# Tuning a minibinder against the phage XkdN-like protein

The target was the phage XkdN-like protein from Eubacteriales.

Target sequence: MKKATFKDLIAKKKQKEESLHKFKEIEVKSIGKSLIFKKPSDEVMLSVMDDIGTTADTRTITTAYKKLIYRTCETLQDGELQKELEIKDPYDTVDAIFDLSEILTIGEELFEFSGIANVGEEIKNS

Starting binder: SEEERRLVARHLLRMMRIAARAYERVARRLERSPGDSEESEEAEARLRFLARMMAILARAYRRVMA

Structure prediction before any mutation:
């Protein structure tokens, strides 16, 4: 393990400041740990909404929530994790870890975290 | 199952509430930025995006509850 440099500490401070707007930590009670999620982009949100709108049955809607969770959490995208869980379809990683209630709750939190109302946040004139 | 349908429908309704509150917030920003500003154009596009999201969610809710 390498020693932290002055440059490493500055990067951490900038990352911490950036993460207040780009990353969200969500506690997952079923595993007793938290996971880090990235703020969903408009493109991810459009893709998820398109999936919800296609057939609008329970399975399709649930799969759209799994997509939202999967695409925003790098920990779930880890190839070694998926190999250990014997995952063939990446979204099954979400099923392997979360129950339905968690999928829907976390997806709702991510929907809100996406900042769909934050038009021009960086150029605000309040 | 019926329990799963109810749970999904409940969360669709909550997502619609989130989108509606976002719509109101963006609409207020548009009020403060009338005219042909870049901010007003972006706000109008966001309102259309949110309206589309709400329409999709409402249709999905009706189908799940059918």

All structures and binding outcomes here were computed, and none was measured in an experiment.

## Trial 1: M to P at position 15, F to Y at position 49

These substitutions greatly strengthened predicted binding and became the baseline. In the binder's first helix, M15 had touched target Y65 and F111. Proline lay against target E108 and F111, while the backbone of binder H11 gained a hydrogen bond to target Y65. Proline lacks an amide hydrogen, so it may have freed the carbonyl one turn earlier for that bond.

Binder R14 also gained a salt bridge to target E112. In the second helix, Y49 met target L46 as phenylalanine had.

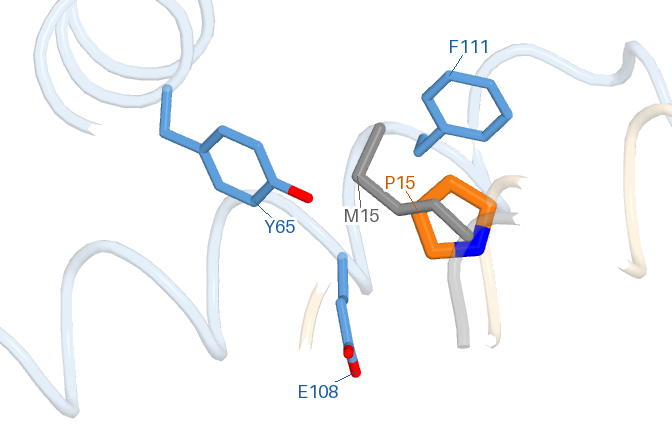
M to P at position 15, with the old side chain gray, the new one orange, and target Y65, E108 and F111 blue. These views use one predicted model apiece and draw its polar contacts as dashes; the text goes by what most predictions agree on, which may be fewer bonds.

## Trial 2: M to V at position 53, I to L at position 56

The modelled interaction suffered, and the baseline stayed. Both sites lay in the second helix. Valine kept methionine's contacts with target M49 and F111 but lost I116, probably for lack of reach. Leucine retained target M49 but gave up I52 and G53.

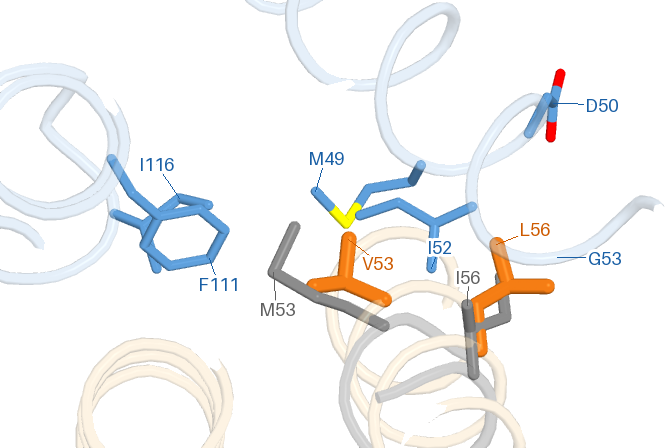
M to V at position 53 and I to L at position 56, with target M49, I52, G53, F111 and I116.

## Trial 3: A to G at position 22, R to N at position 63

Computed binding was tighter for this pair, which was carried forward. Near the end of the second helix, R63 had rested against target A56, whereas asparagine's short amide hydrogen-bonded to the target backbone at T54 and A56. Binder R59 and A60 gained contacts with target T54 and I61, respectively. These gains may have outweighed the first-helix change, where alanine had packed against target I116 and glycine only grazed it.

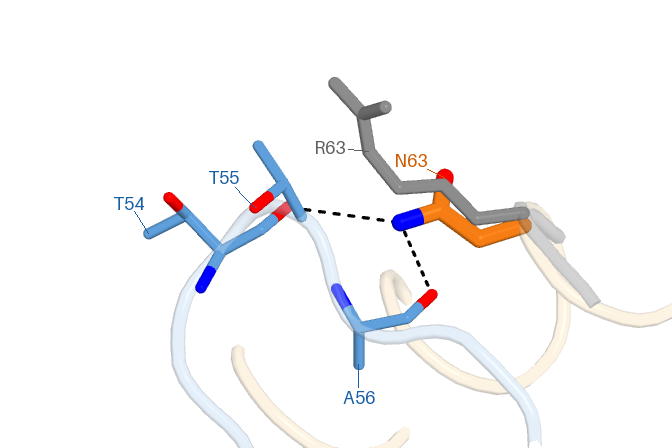
R to N at position 63, beside target T54, T55 and A56.

## Trial 4: H to I at position 11, L to W at position 57

The predictions strongly disfavored complex formation for this variant, and it was dropped. Binder H11 had hydrogen-bonded to target E108 and touched L104 and T105, while binder L57 sat against target M49 and F111. The variant could not be placed reliably. Isoleucine's side chain cannot hydrogen-bond, and tryptophan may have been too bulky, so either could have been responsible.

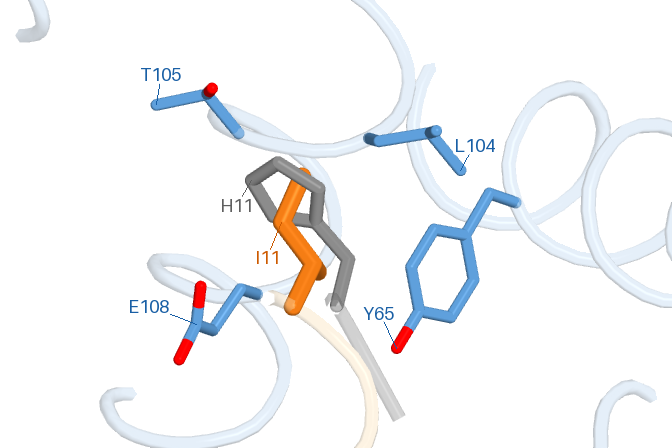
H to I at position 11, with target Y65, L104, T105 and E108.

## Trial 5: P to V at position 15, R to M at position 52

These substitutions weakened predicted binding and were not kept. Valine touched the same target residues as proline, but the bond from binder H11's backbone to target Y65 vanished, fitting the freed-carbonyl idea. Binder R14 also lost its salt bridge to target E112. On the second helix, methionine traded arginine's salt bridge with target D50 for contact with L46.

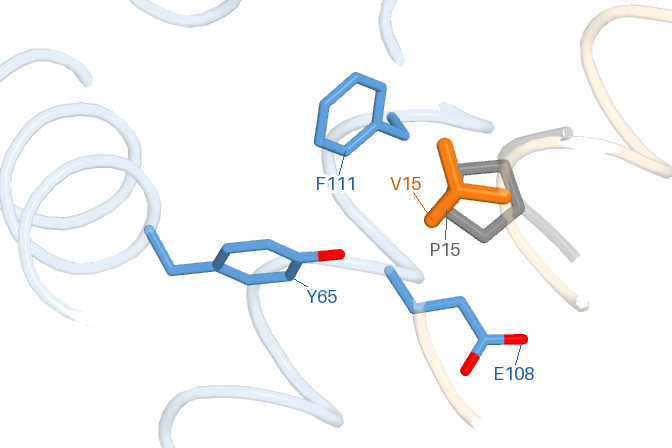
P to V at position 15, near target Y65, E108 and F111.

## Trial 6: I to Y at position 18, I to V at position 56

The predicted interaction benefited, making this the new baseline. In the first helix, tyrosine preserved isoleucine's contacts with target F111, E112 and I116 and added a hydrogen bond to E112. A ring tipped with a hydroxyl plausibly suited this partly greasy, partly acidic patch, although binder R14 lost its bridge to target E112. Valine still reached target M49 and I52.

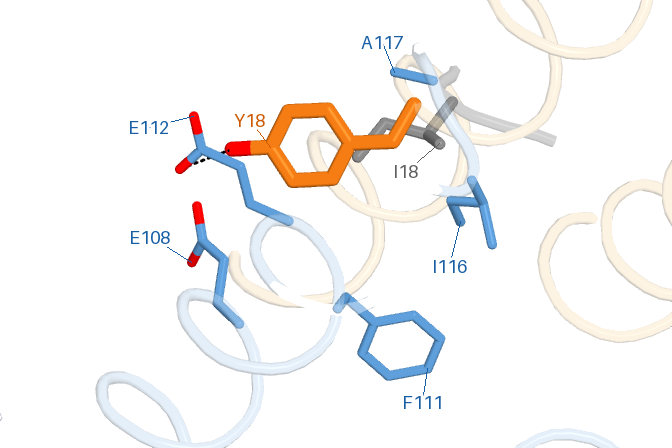
I to Y at position 18, with target F111, E112 and I116.

## Trial 7: R to Y at position 14, Y to K at position 49

Computed binding came out weaker, so the baseline held. Binder Y14 still touched target E108 but could not replace arginine's salt bridge. Binder K49 kept contact with target L46 and formed a salt bridge to D42, which tyrosine had simply leaned on. Neither that bridge nor new hydrogen bonds from binder Y18 to the target backbone appeared to compensate.

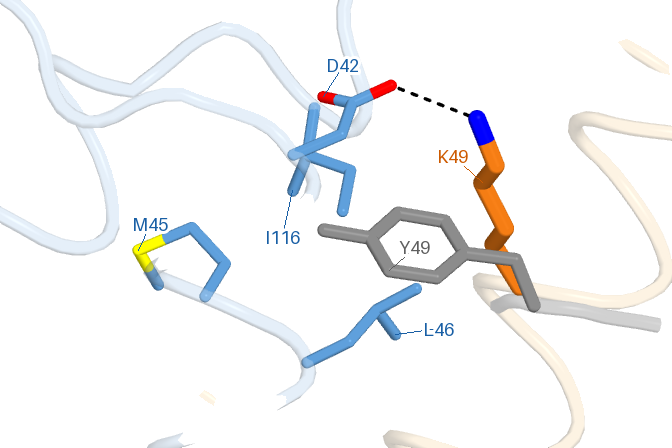
Y to K at position 49, beside target D42 and L46.

## Trial 8: L to I at position 12, P to E at position 15

Complex formation was predicted to be far less favorable, and the pair was discarded. Binder L12 had touched target I61, and binder P15 had met target E108 and F111. No dependable arrangement emerged for the variant. Glutamate may have been repelled by target E108, though isoleucine's different branching could also have mattered.

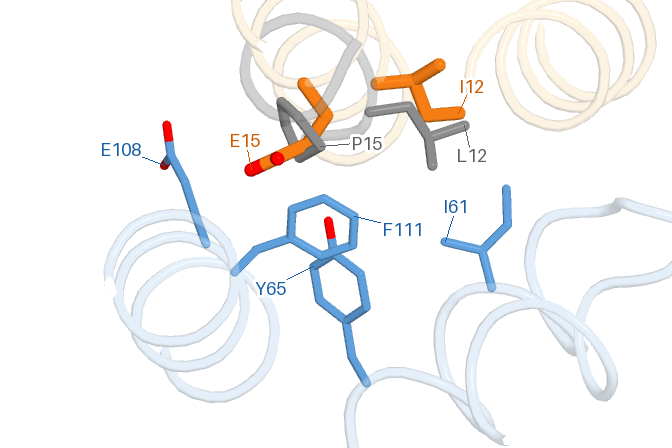
L to I at position 12 and P to E at position 15, with target I61, Y65, E108 and F111.

## Trial 9: E to I at position 4, M to N at position 53

This pair sharply weakened modelled binding and was rejected. Early in the first helix, E4 had packed against target L100, but isoleucine only brushed it and T58. Binder M53 had spanned target M45, M49 and I116, while asparagine reached just M49. Like valine earlier, it was probably too short for this hydrophobic patch, and it was polar as well.

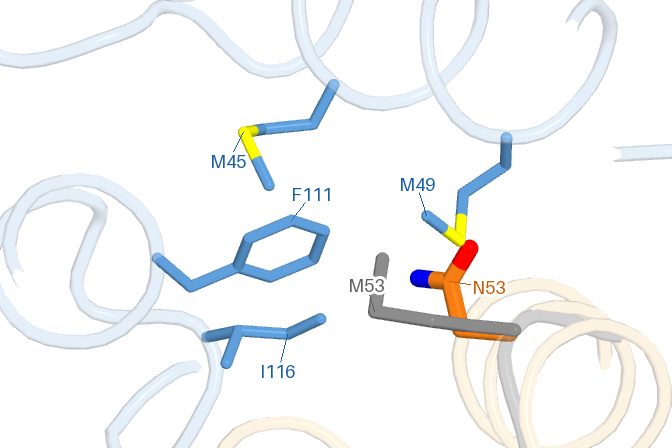
M to N at position 53, among target M45, M49, F111 and I116.

## Trial 10: R to K at position 14, V to I at position 64

The computed interaction was essentially unaffected, and the baseline remained. Lysine preserved the salt bridge to target E108. At the second helix's end, isoleucine added target D57 and I61 to valine's T58 contact. Losses elsewhere, including binder L7's contact with target S101, may have offset this.

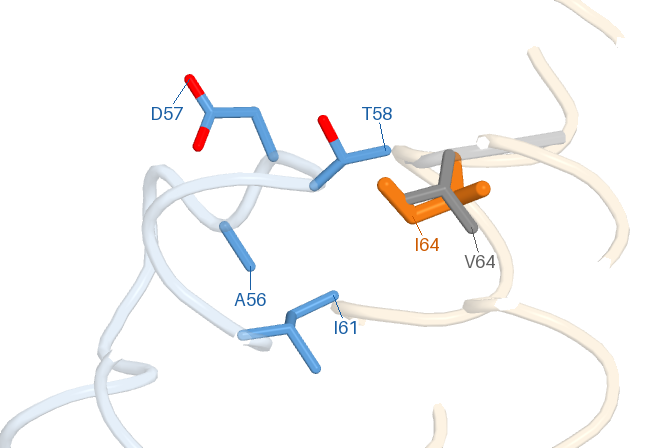
V to I at position 64, with target D57, T58 and I61.

## Trial 11: R to E at position 21, R to W at position 46

The calculation gave roughly unaltered binding, and neither substitution was kept. Binder position 21 touched target A117 with either charge. In the second helix, tryptophan lost arginine's salt bridge to target D42 but lay against D42 and V119, suggesting that the bridge was replaceable.

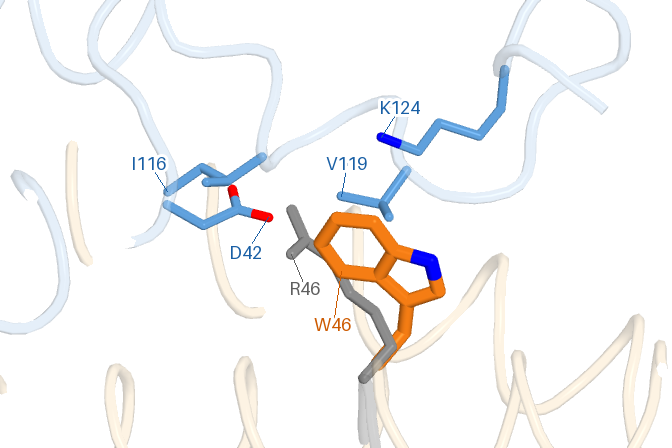
R to W at position 46, near target D42 and V119.

## Trial 12: R to Q at position 25, E to R at position 39

By prediction, these substitutions left complex formation about as favorable, so the baseline stood. Binder R25 had hydrogen-bonded to target N118 and the A117 backbone. Glutamine bonded to the target backbone at A117 and V119, apparently an even trade. Neither residue at binder position 39 made lasting contact with the target.

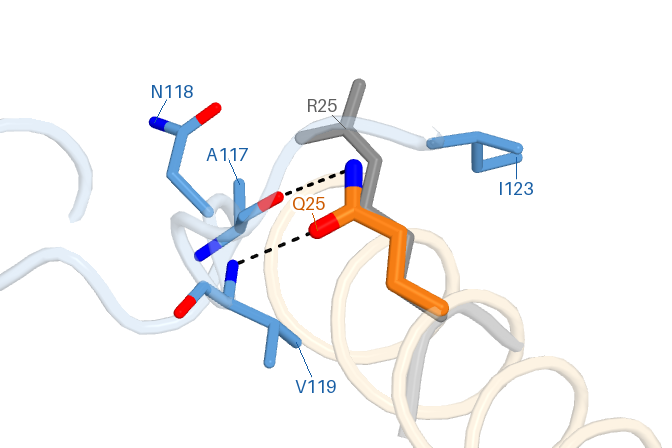
R to Q at position 25, alongside target A117, N118 and V119.

## Trial 13: H to N at position 11, L to R at position 12

These first-helix substitutions greatly weakened predicted binding and were dropped. With no trustworthy placement of the variant, the cause was uncertain. Asparagine may have failed to match histidine's reach to target L104, T105 and E108, while arginine put a charge where leucine had met the target's hydrophobic I61.

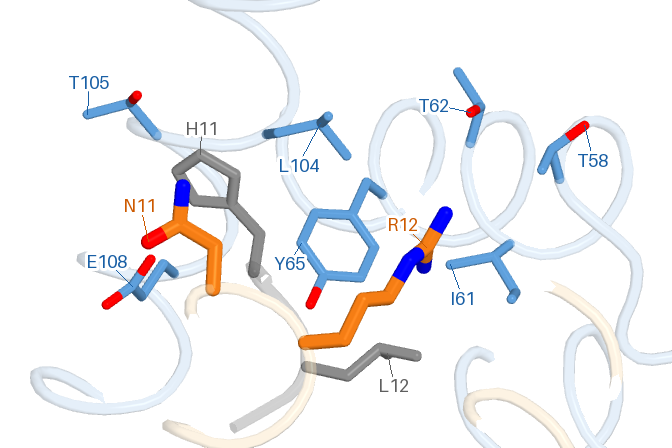
H to N at position 11 and L to R at position 12, overlaid on the baseline's pose, with target I61, Y65, L104, T105 and E108.

## Trial 14: L to I at position 7, R to N at position 14

The modelled interaction hardly changed, and the baseline was retained. Binder L7 had contacted target L100, S101 and L104, whereas isoleucine merely skimmed L104. Asparagine replaced the salt bridge to target E108 with a hydrogen bond, hinting that a polar link sufficed. The contacts did not explain why the lost packing cost so little.

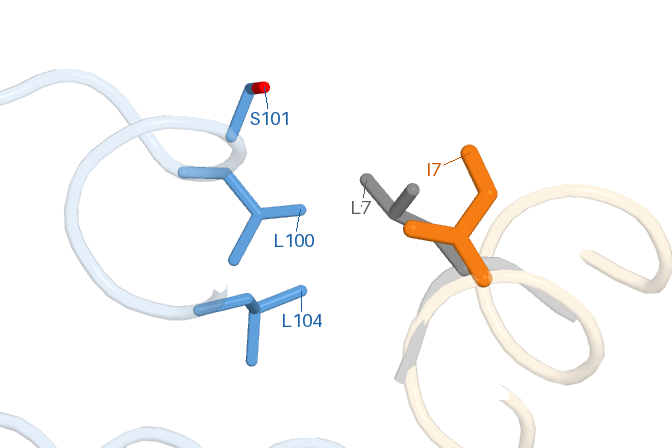
L to I at position 7, with target L100, S101 and L104.

## Trial 15: R to Q at position 21, R to F at position 29

Computed binding was about the same, and this first-helix pair was left behind. Glutamine touched target A117 as arginine had. Binder R29 had only grazed target G120, and phenylalanine settled against target I123, a contact perhaps too peripheral to help.

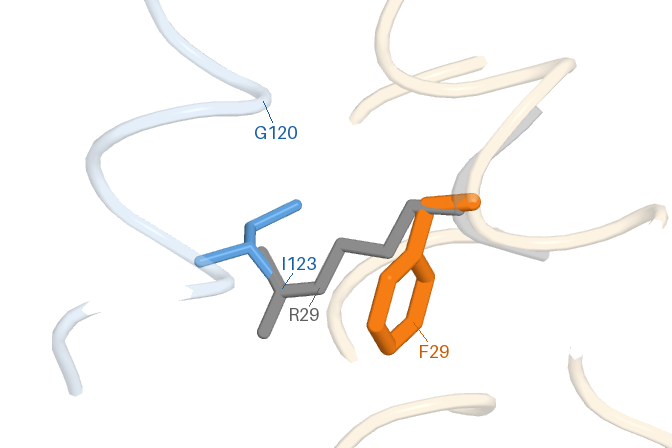
R to F at position 29, near target G120 and I123.

## Trial 16: A to E at position 19, Y to G at position 49

This pair was predicted to strongly disfavor complex formation and was not adopted. Binder A19 had lightly touched target I116, and binder Y49 had covered target D42 and L46. The variant's placement was unresolved. Glutamate may have forced a charge beside a hydrophobic surface, while glycine removed the ring and may have loosened the second helix.

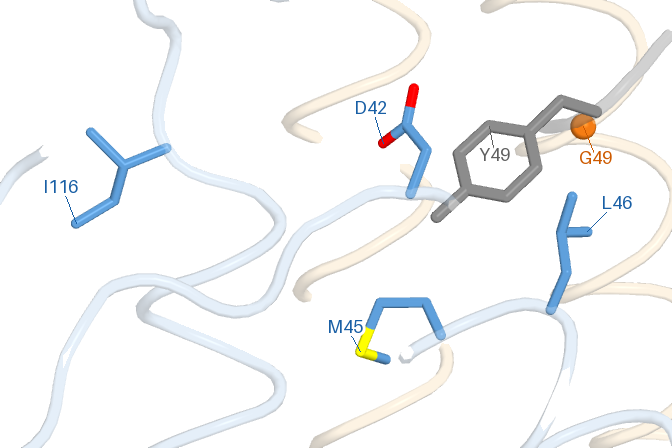
Y to G at position 49, with target D42, M45, L46 and I116.

## Trial 17: G to T at position 22, Y to E at position 49

These substitutions severely weakened predicted binding, leaving the baseline in place. Glutamate lost tyrosine's contacts with target D42 and L46 and only brushed I116, possibly repelled by the acidic D42. Threonine met target A117 more fully than glycine had, but binder R25 lost its bond to that residue's backbone, and binder Y18 lost contact with target I116.

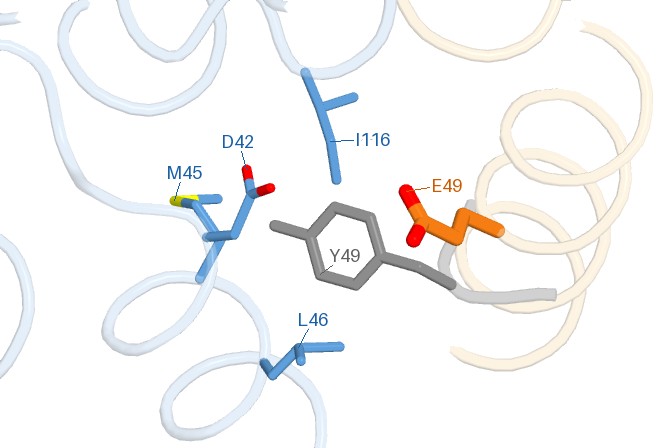
Y to E at position 49, with target D42, L46 and I116.

## The resulting design

The best design came from trial 6, with far better predicted binding than the start. It carried M to P at position 15, I to Y at position 18, A to G at position 22, F to Y at position 49, I to V at position 56 and R to N at position 63.

Final binder: SEEERRLVARHLLRPMRYAARGYERVARRLERSPGDSEESEEAEARLRYLARMMAVLARAYRNVMA

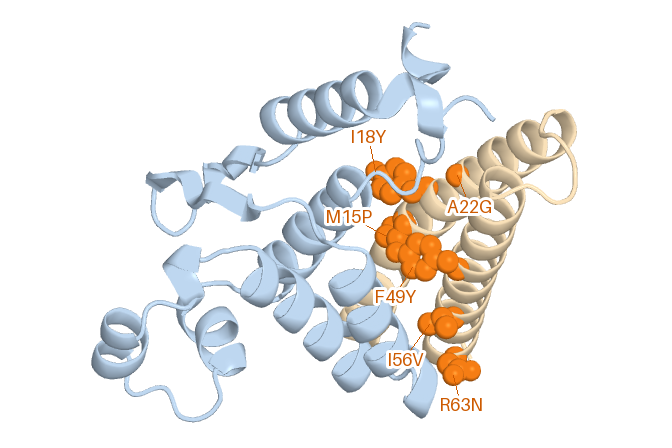
The final complex, with the target pale blue, the binder pale orange and side chains that differ from the start as orange spheres.

## What this target wants from a binder

Substitutions came in pairs, so preferences at single positions remain inferences. On the binder's first helix, the predictions favored histidine at 11 for target E108, leucine at 12 for target I61, and proline at 15, which accompanied the backbone bond to target Y65. Tyrosine at 18 combined packing with a hydrogen bond, and position 14 tolerated side chains that kept a polar link to target E108.

On the second helix, they favored an aromatic ring at 49 against target L46, a long hydrophobic side chain at 53, modest aliphatic ones at 56 and 57 around target M49, and asparagine at 63. Binder positions 7, 21, 25, 29, 39, 46 and 64 accepted changes without clear gain. The predictions argued against replacing binder H11 or P15, shortening position 53, removing the ring at 49, adding bulk at 57, or placing charges at 12, 15 or 19.